The target is a tRNA adenosine deaminase-associated protein from Actinospicaceae, or possibly one domain of it.

Target sequence: MRQLERTAMAPQADYLEFDDSLVDFAVAAYQEDGHWDAVGLPPHVAESLDAFLSALHQQVSEGPTIGLVGLGDEYFVAARPVGARVLLFLSDVAAAVDDRIAGDVLDRVDPGADPRELADGPIGDQDMFADLGLDPLELAFVCERLQREPEFGLGEAVGGIASRLGFGEQFAHAARRDEQADQWLDG

Starting minibinder: SEEEEELEEFQKERSFLKSLLDELDEEGDEGEELKKIVKKEYFALLDKFWDYMFVNPGKFAAAN

The predicted pose of the binder on its target:
């Protein structure tokens, strides 16, 4: 019996309780016939990576499908299914200390890593949008600005990404609280 | 117009800094210190032109 070893080796069991009100947006964008559209996802999809990917896989699309979740006005998670693989991106690895969805992404992209020992900043498939026109350096810039600039908000950052990819207006409508309230918040 | 000239100058500087970063990537460890400096300048340029690149990308795409 190695209780001390278990305690030292399993800190990720202490994630904070999920709070729907901290979800700034949860959006699935998809392209059909060369045209982008986007839909709002229920906020509870942000509870874990599995919940997020399950919701994203329910979208039927012949073109790209991209999921975007923003939390606490601090960080976002992006996912893009490509065949049997899912490209994943976490804008700030520091979030993986307390939040399950962020910890799930870290576990997938860098198994065994301790987020408290990593430098802040993005982790994952930073080239995930390169074929769609947003190169890894530009994605890194957006995340760097989000972390550096107090007046630059998460909605502006991810809205800018969506605009560069071609679905900025669709993202804004799908993420808008007023348009989603009748379907997701009030039921 | 004045807006078109500003965008052309932005695109020239952007292309120059990007190609310099690509060249420094090929030099490996020897180019790392200079690459950090150039990357900082590149990010400062993108910060200044955020609206062209990320808010109104139609103008950006047309200029590329």
């Amino acid at each position: 019996m190695r209780q001390l070893e278990r305690t030292a080796m399993a800190p990720q069991a202490d994630y904070l309780e999920f709070d729907d009100s901290l979800v700034d947006f949860a959006v699935a964008a998809y392209q059909e016939d060369g045209h982008w559209d986007a839909v709002g996802l229920p906020p509870h999809v942000a509870e874990s990576l599995d919940a997020f990917l399950s919701a994203l896989h329910q979208q039927v699309s012949e073109g790209p499908t991209i999921g975007l979740v923003g939390l606490g006005d601090e960080y976002f998670v992006a996912a893009r299914p490509v065949g049997a693989r899912v490209l994943l991106f976490l804008s700030d690895v520091a979030a993986a200390v307390d939040d399950r969805i962020a910890g799930d992404v870290l576990d997938r992209v860098d198994p065994g890593a301790d987020p408290r020992e990593l430098a802040d900043g993005p982790i994952g498939d930073q080239d995930m949008f390169a074929d769609l026109g947003l190169d890894p350096l530009e994605l890194a810039f957006v995340c760097e600005r989000l972390q550096r600039e107090p007046e630059f908000g998460l909605g502006e950052a991810v809205g800018g990404i969506a605009s560069r990819l071609g679905f900025g207006e669709q993202f804004a409508h799908a993420a808008r609280r007023d348009e989603q309230a009748d379907q997701w918040l009030d039921g | 117009s004045e807006e078109e000239e500003e965008l052309e100058e932005f695109q020239k500087e952007r292309s120059f800094l990007k190609s310099l970063l690509d060249e420094l990537d090929e030099e490996g460890d020897e180019g790392e210190e200079l690459k950090k400096i150039v990357k900082k300048e590149y990010f400062a340029l993108l910060d200044k032109f955020w609206d062209y690149m990320f808010v109104n990308p139609g103008k950006f795409a047309a200029a590329n």

Every structure and binding effect here is predicted by computer, not measured in a laboratory.

Q: Could you tell me whether the binder substitution F43Y tends to improve or spoil binding?

A: It is predicted to spoil it. F43, on the binder's second helix, rests against the target's A140, F141 and E144. Tyrosine keeps F141, meets L137 and hydrogen-bonds to its backbone, but leaves A140 and E144. Here the new bond apparently fails to repay the lost packing. The starting design remains the template, our best design so far.

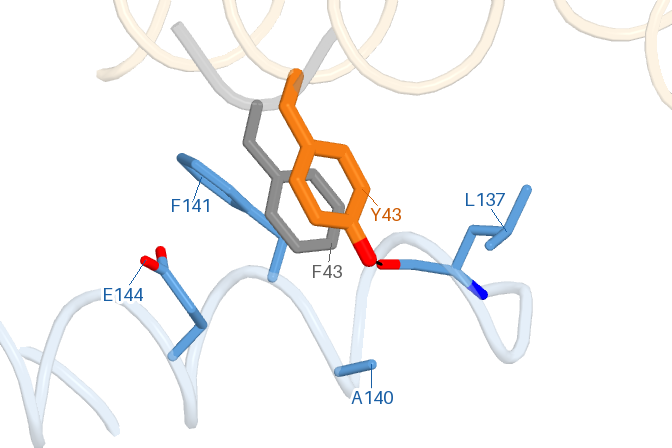
F43Y beside target L137, A140, F141 and E144, with the old side chain gray, the new one orange and target residues blue. Throughout, dashed lines are the polar contacts of just the one model drawn; the description keeps to bonds found in a majority of the models.

Q: If the F54M candidate were built, would it beat the template?

A: Probably not; it is predicted to fall short. F54 sits among the target's L134, F141, V142, G160 and R164. Methionine meets F152 and E156 instead, and the binder shifts, gaining hydrogen bonds but losing the salt bridge from its R14 to target E138. A flexible chain may anchor this largely nonpolar patch less well than a ring.

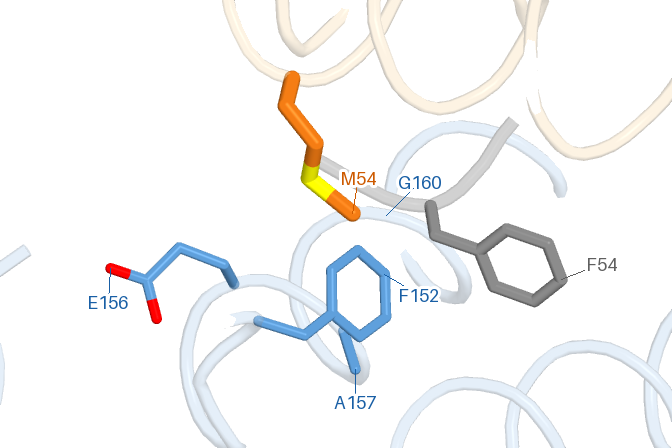
F54M near target F152, E156, A157 and G160, with the old binder laid onto the new pose.

Q: Is binding preserved in the F54W candidate?

A: No, predicted binding falls sharply, and the binder cannot be placed reliably. Tryptophan may be too bulky for the space phenylalanine fills.

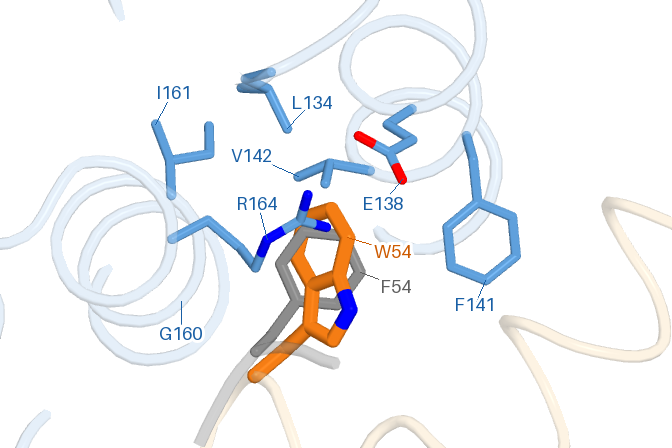
F54W amid target L134, E138, F141, V142, G160, I161 and R164.

Q: Does M53I outperform the template?

A: No, it is computed to underperform. M53, on the second helix, lies against target E138. Isoleucine turns to R164, with a backbone hydrogen bond to S163, while the binder's F54 loses target L134. The branched side chain may unsettle the local fit.

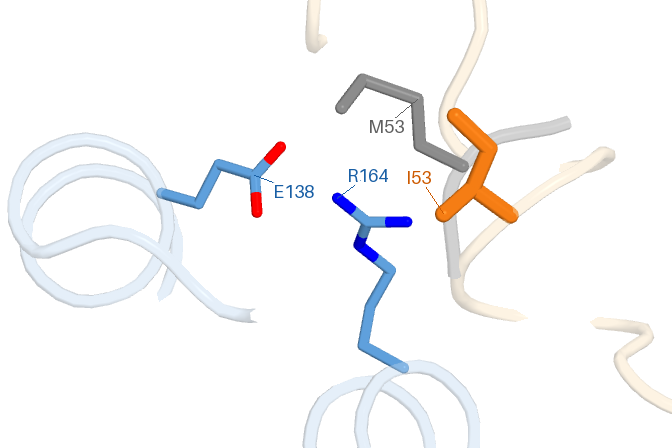
M53I with target E138 and R164.

Q: Does K39Y tend to help or harm binding?

A: It harms it, by prediction. Lysine and tyrosine alike only graze target L137 from the second helix. The binder's R14 gains a salt bridge to target D135 and its W50 loses A157, but these changes offer no clear explanation.

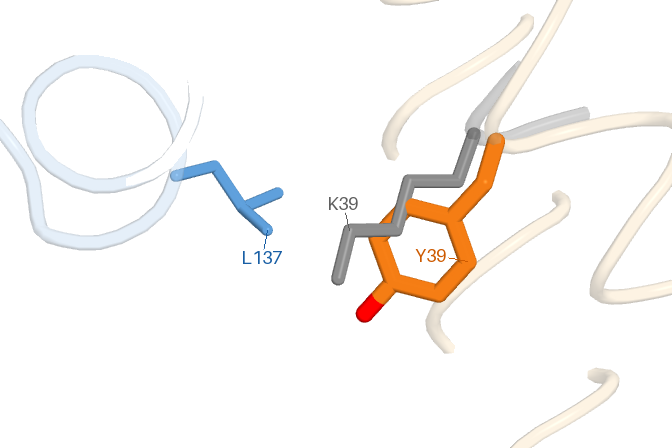
K39Y beside target L137.

Q: Would a candidate carrying both L46T and F60Y beat the template?

A: Probably not; it is predicted to fall far short, with no dependable binding arrangement. In the template, L46 touches target F141, and F60, on the third helix, touches R164. Threonine is smaller, more polar and less suited to helices than leucine, but we cannot separate the two substitutions.

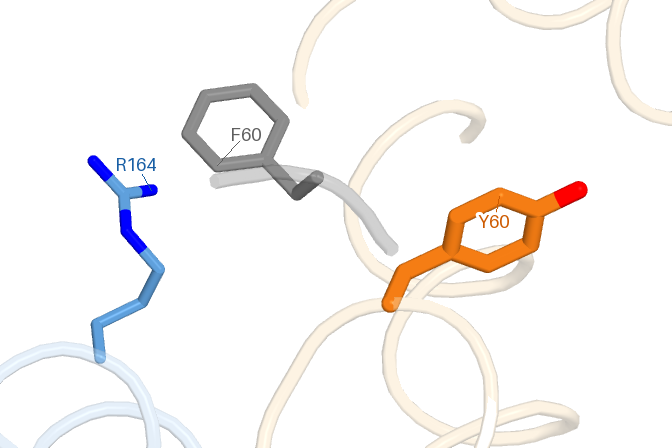
F60Y near target R164, with the variant laid onto the earlier design's pose.

Q: Is binding preserved with W50Y?

A: Preserved and improved, the prediction says. W50, on the second helix, spans the target's F141, V142, R145, F152, A157 and G160. Tyrosine keeps just F141, R145 and F152. Meanwhile the binder's K18 gains a salt bridge to target D135, and its R14 moves clear of the similarly charged R164. The smaller ring may allow a better electrostatic fit. This candidate becomes the template.

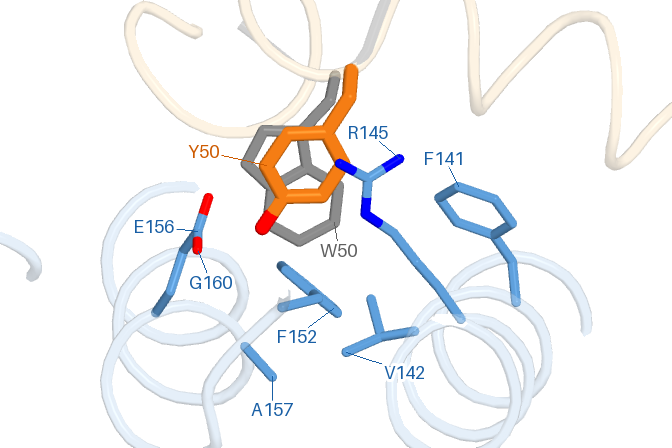
W50Y among target F141, V142, R145, F152, E156, A157 and G160.

Q: Does D47E outperform this template?

A: No, it underperforms in the prediction. Either acid at this second-helix position touches target F141, pairs with R145 and R148, and sits near the negative E149. With the longer glutamate, however, the binder's Y50 loses R145 and its R14 approaches R164 again, which may explain the cost.

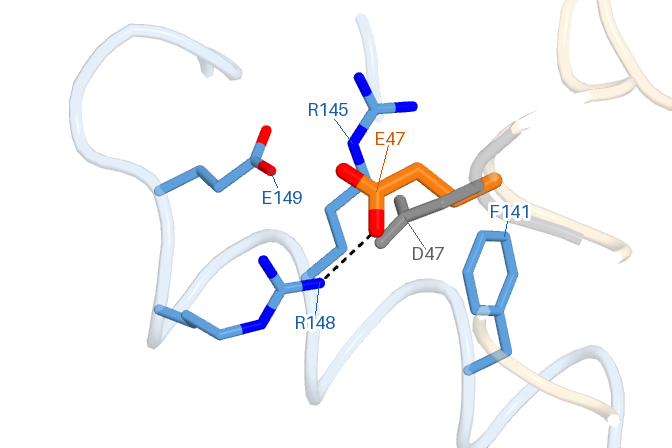
D47E with target F141, R145, R148 and E149.

Q: Would you say D47E and M53I together improve or spoil binding?

A: They are expected to spoil it. E47 keeps the salt bridge to target R148 but not R145, and I53 again trades E138 for R164. The binder's L46 gains E138, yet Y50 loses R145 and R14 nears R164, as with D47E alone.

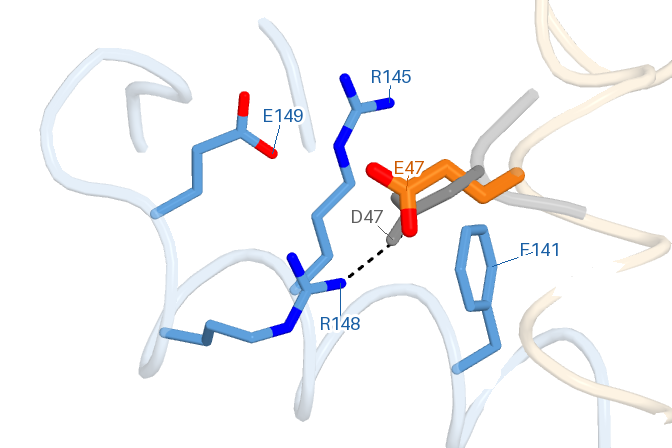
D47E, from the paired candidate, with target F141, R145, R148 and E149.

Q: If F60Y were built alone, would it beat the template?

A: Probably not; they are predicted to be about even. Tyrosine gives up phenylalanine's contact with target R164, so that contact seems dispensable. This casts suspicion on L46T in the earlier pair, although the template was different then.

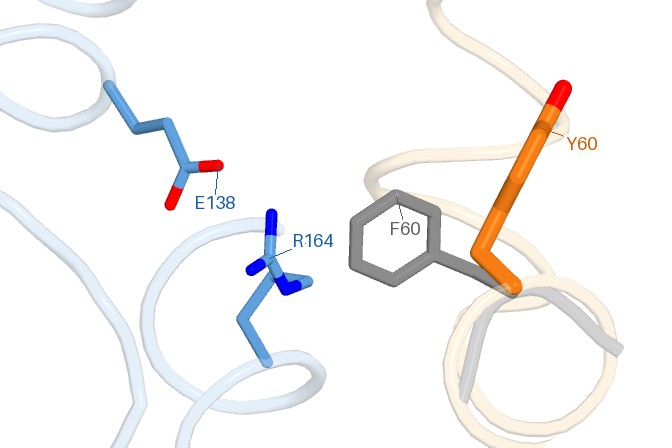
F60Y near target E138 and R164.

Q: Is binding preserved when K35F joins D47E?

A: Yes, and it is predicted to improve. K35 has no lasting target contact, and phenylalanine merely brushes L137. E47 lies against target F141 and R145, keeping the R145 salt bridge but not the one to R148.

The binder also shifts. On its first helix, F10 reaches target R164, and R14 takes over from K18 in pairing with D135, despite nearing R164. Its F43 leaves A140 and E144. Since D47E alone does worse, K35F seems to matter, perhaps through this repositioning, but it may need its partner. Both substitutions enter the template.

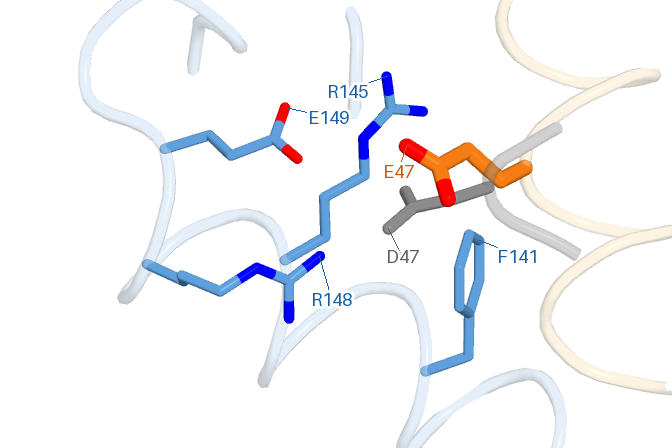
D47E, from the candidate with K35F, beside target F141, R145, R148 and E149.

Q: Does F60Y outperform this new template?

A: No, its computed binding is weaker. Neither ring holds a steady target contact, so the effect looks indirect. The binder moves, gaining some packing along its second helix but losing F10's contact with target R164 and both the R14 salt bridge and the Y42 hydrogen bond to D135.

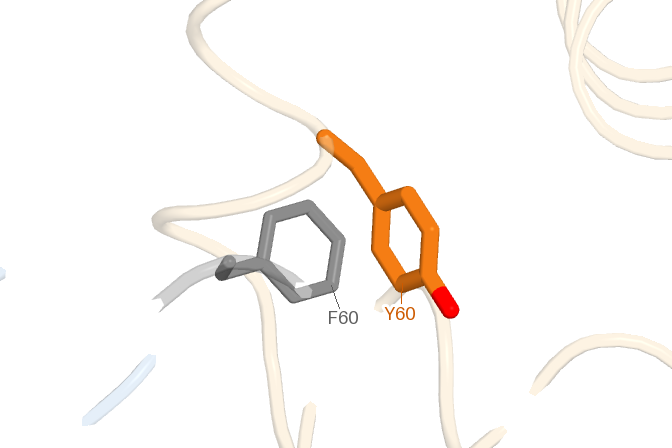
F60Y with the old binder laid onto the new pose and no target residue close enough to draw.

Q: Can you tell me whether F43Y with K48P improves or spoils binding?

A: The pair is predicted to spoil it badly. Y43 keeps phenylalanine's contacts with target L137 and F141 and adds the backbone hydrogen bond to L137. Position 48 stays off the target with either residue. Proline may disrupt the second helix, which carries much of the interface, though it is not tested alone.

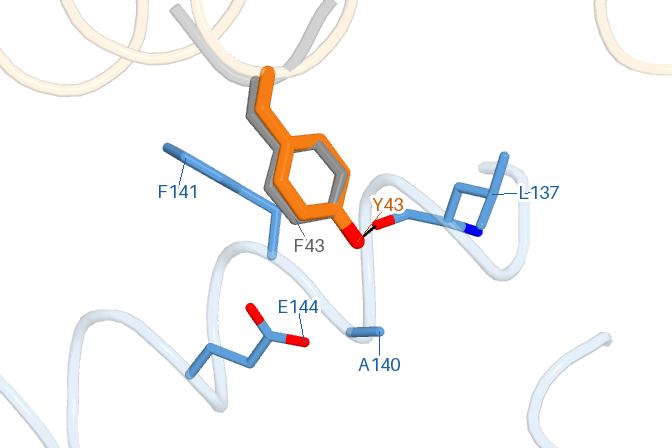
F43Y, from the candidate with K48P, beside target L137, A140, F141 and E144.

Q: Would K18L with F43Y beat the template?

A: Probably not; the prediction has them roughly level. Leucine lies against target D135 as lysine does, and Y43 again bonds to the L137 backbone. The binder's K39 gains L137, and E47 pairs with R148, without net benefit. Y43 is tolerated here, which points further toward proline as the previous candidate's problem.

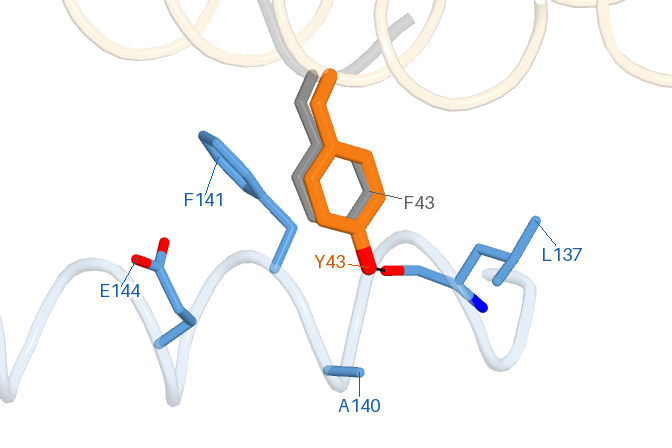
F43Y, from the candidate with K18L, beside target L137, A140, F141 and E144.

Q: Is binding preserved with G58L and F60Y?

A: No, it is modelled as reduced. Neither third-helix position steadily touches the target, before or after. The binder shifts and its K18 pairs with target D135, but F10 loses R164, while R14 and Y42 lose their bonds to D135. F60Y alone brings the same losses, so G58L seems to offer no rescue.

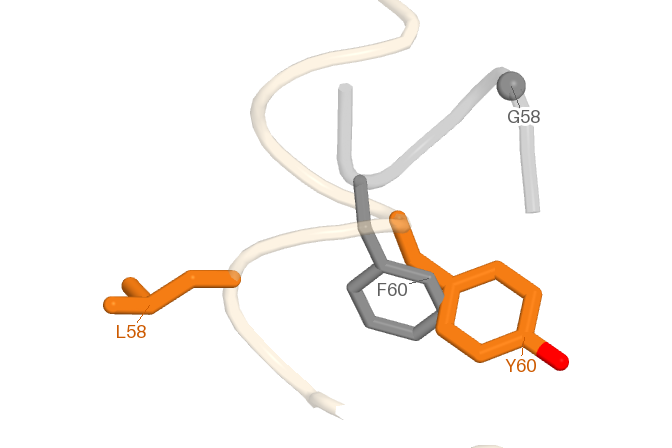
F60Y and G58L with the old binder laid onto the new pose and no target residue close enough to draw.

Q: Does F10L outperform the template?

A: No, it is predicted to underperform by a wide margin. F10 rests against target R164, whereas leucine finds no stable contact, and the binder's R14 loses its salt bridge to D135. An aromatic face can stack against arginine as leucine cannot, which may hold the first helix in place.

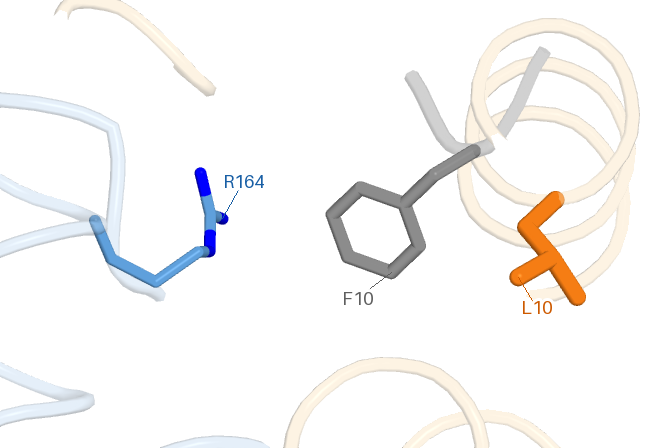
F10L near target R164.

The best design carries K35F, D47E and W50Y. It is predicted to bind far better than the starting design, with a confidently modelled interface.

Final sequence: SEEEEELEEFQKERSFLKSLLDELDEEGDEGEELFKIVKKEYFALLEKFYDYMFVNPGKFAAAN

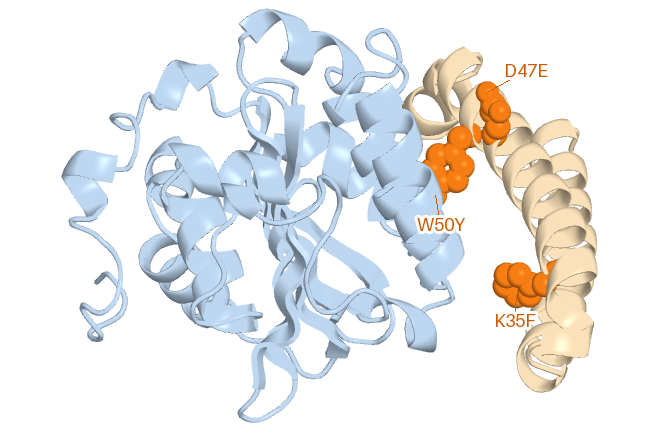
The final complex, with the target pale blue, the binder pale orange and side chains that differ from the start as orange spheres.

What does this target want? The predictions favor nonpolar and aromatic side chains along the binder's second helix, with F43 and L46 covering the target's L137, E138 and F141. They favor tyrosine over tryptophan at 50, where it ends up touching F141, V142, G160 and R164 and hydrogen-bonding to E138. M53 and F54, finally beside G160 and E156, outdo every replacement tried.

Around that core, the predictions favor an aromatic F10 against target R164, R14 and Y42 bonding to D135, and acids at 47 and 51 facing R145. Glutamate at 47 pays off only in the company of F35.

They disfavor leucine at 10, tryptophan at 54 and tyrosine at 39, and probably threonine at 46 and proline within the second helix. Tyrosine at 43 or 60 brings no predicted gain, and position 60 shows that even a residue off the interface can alter how the binder sits.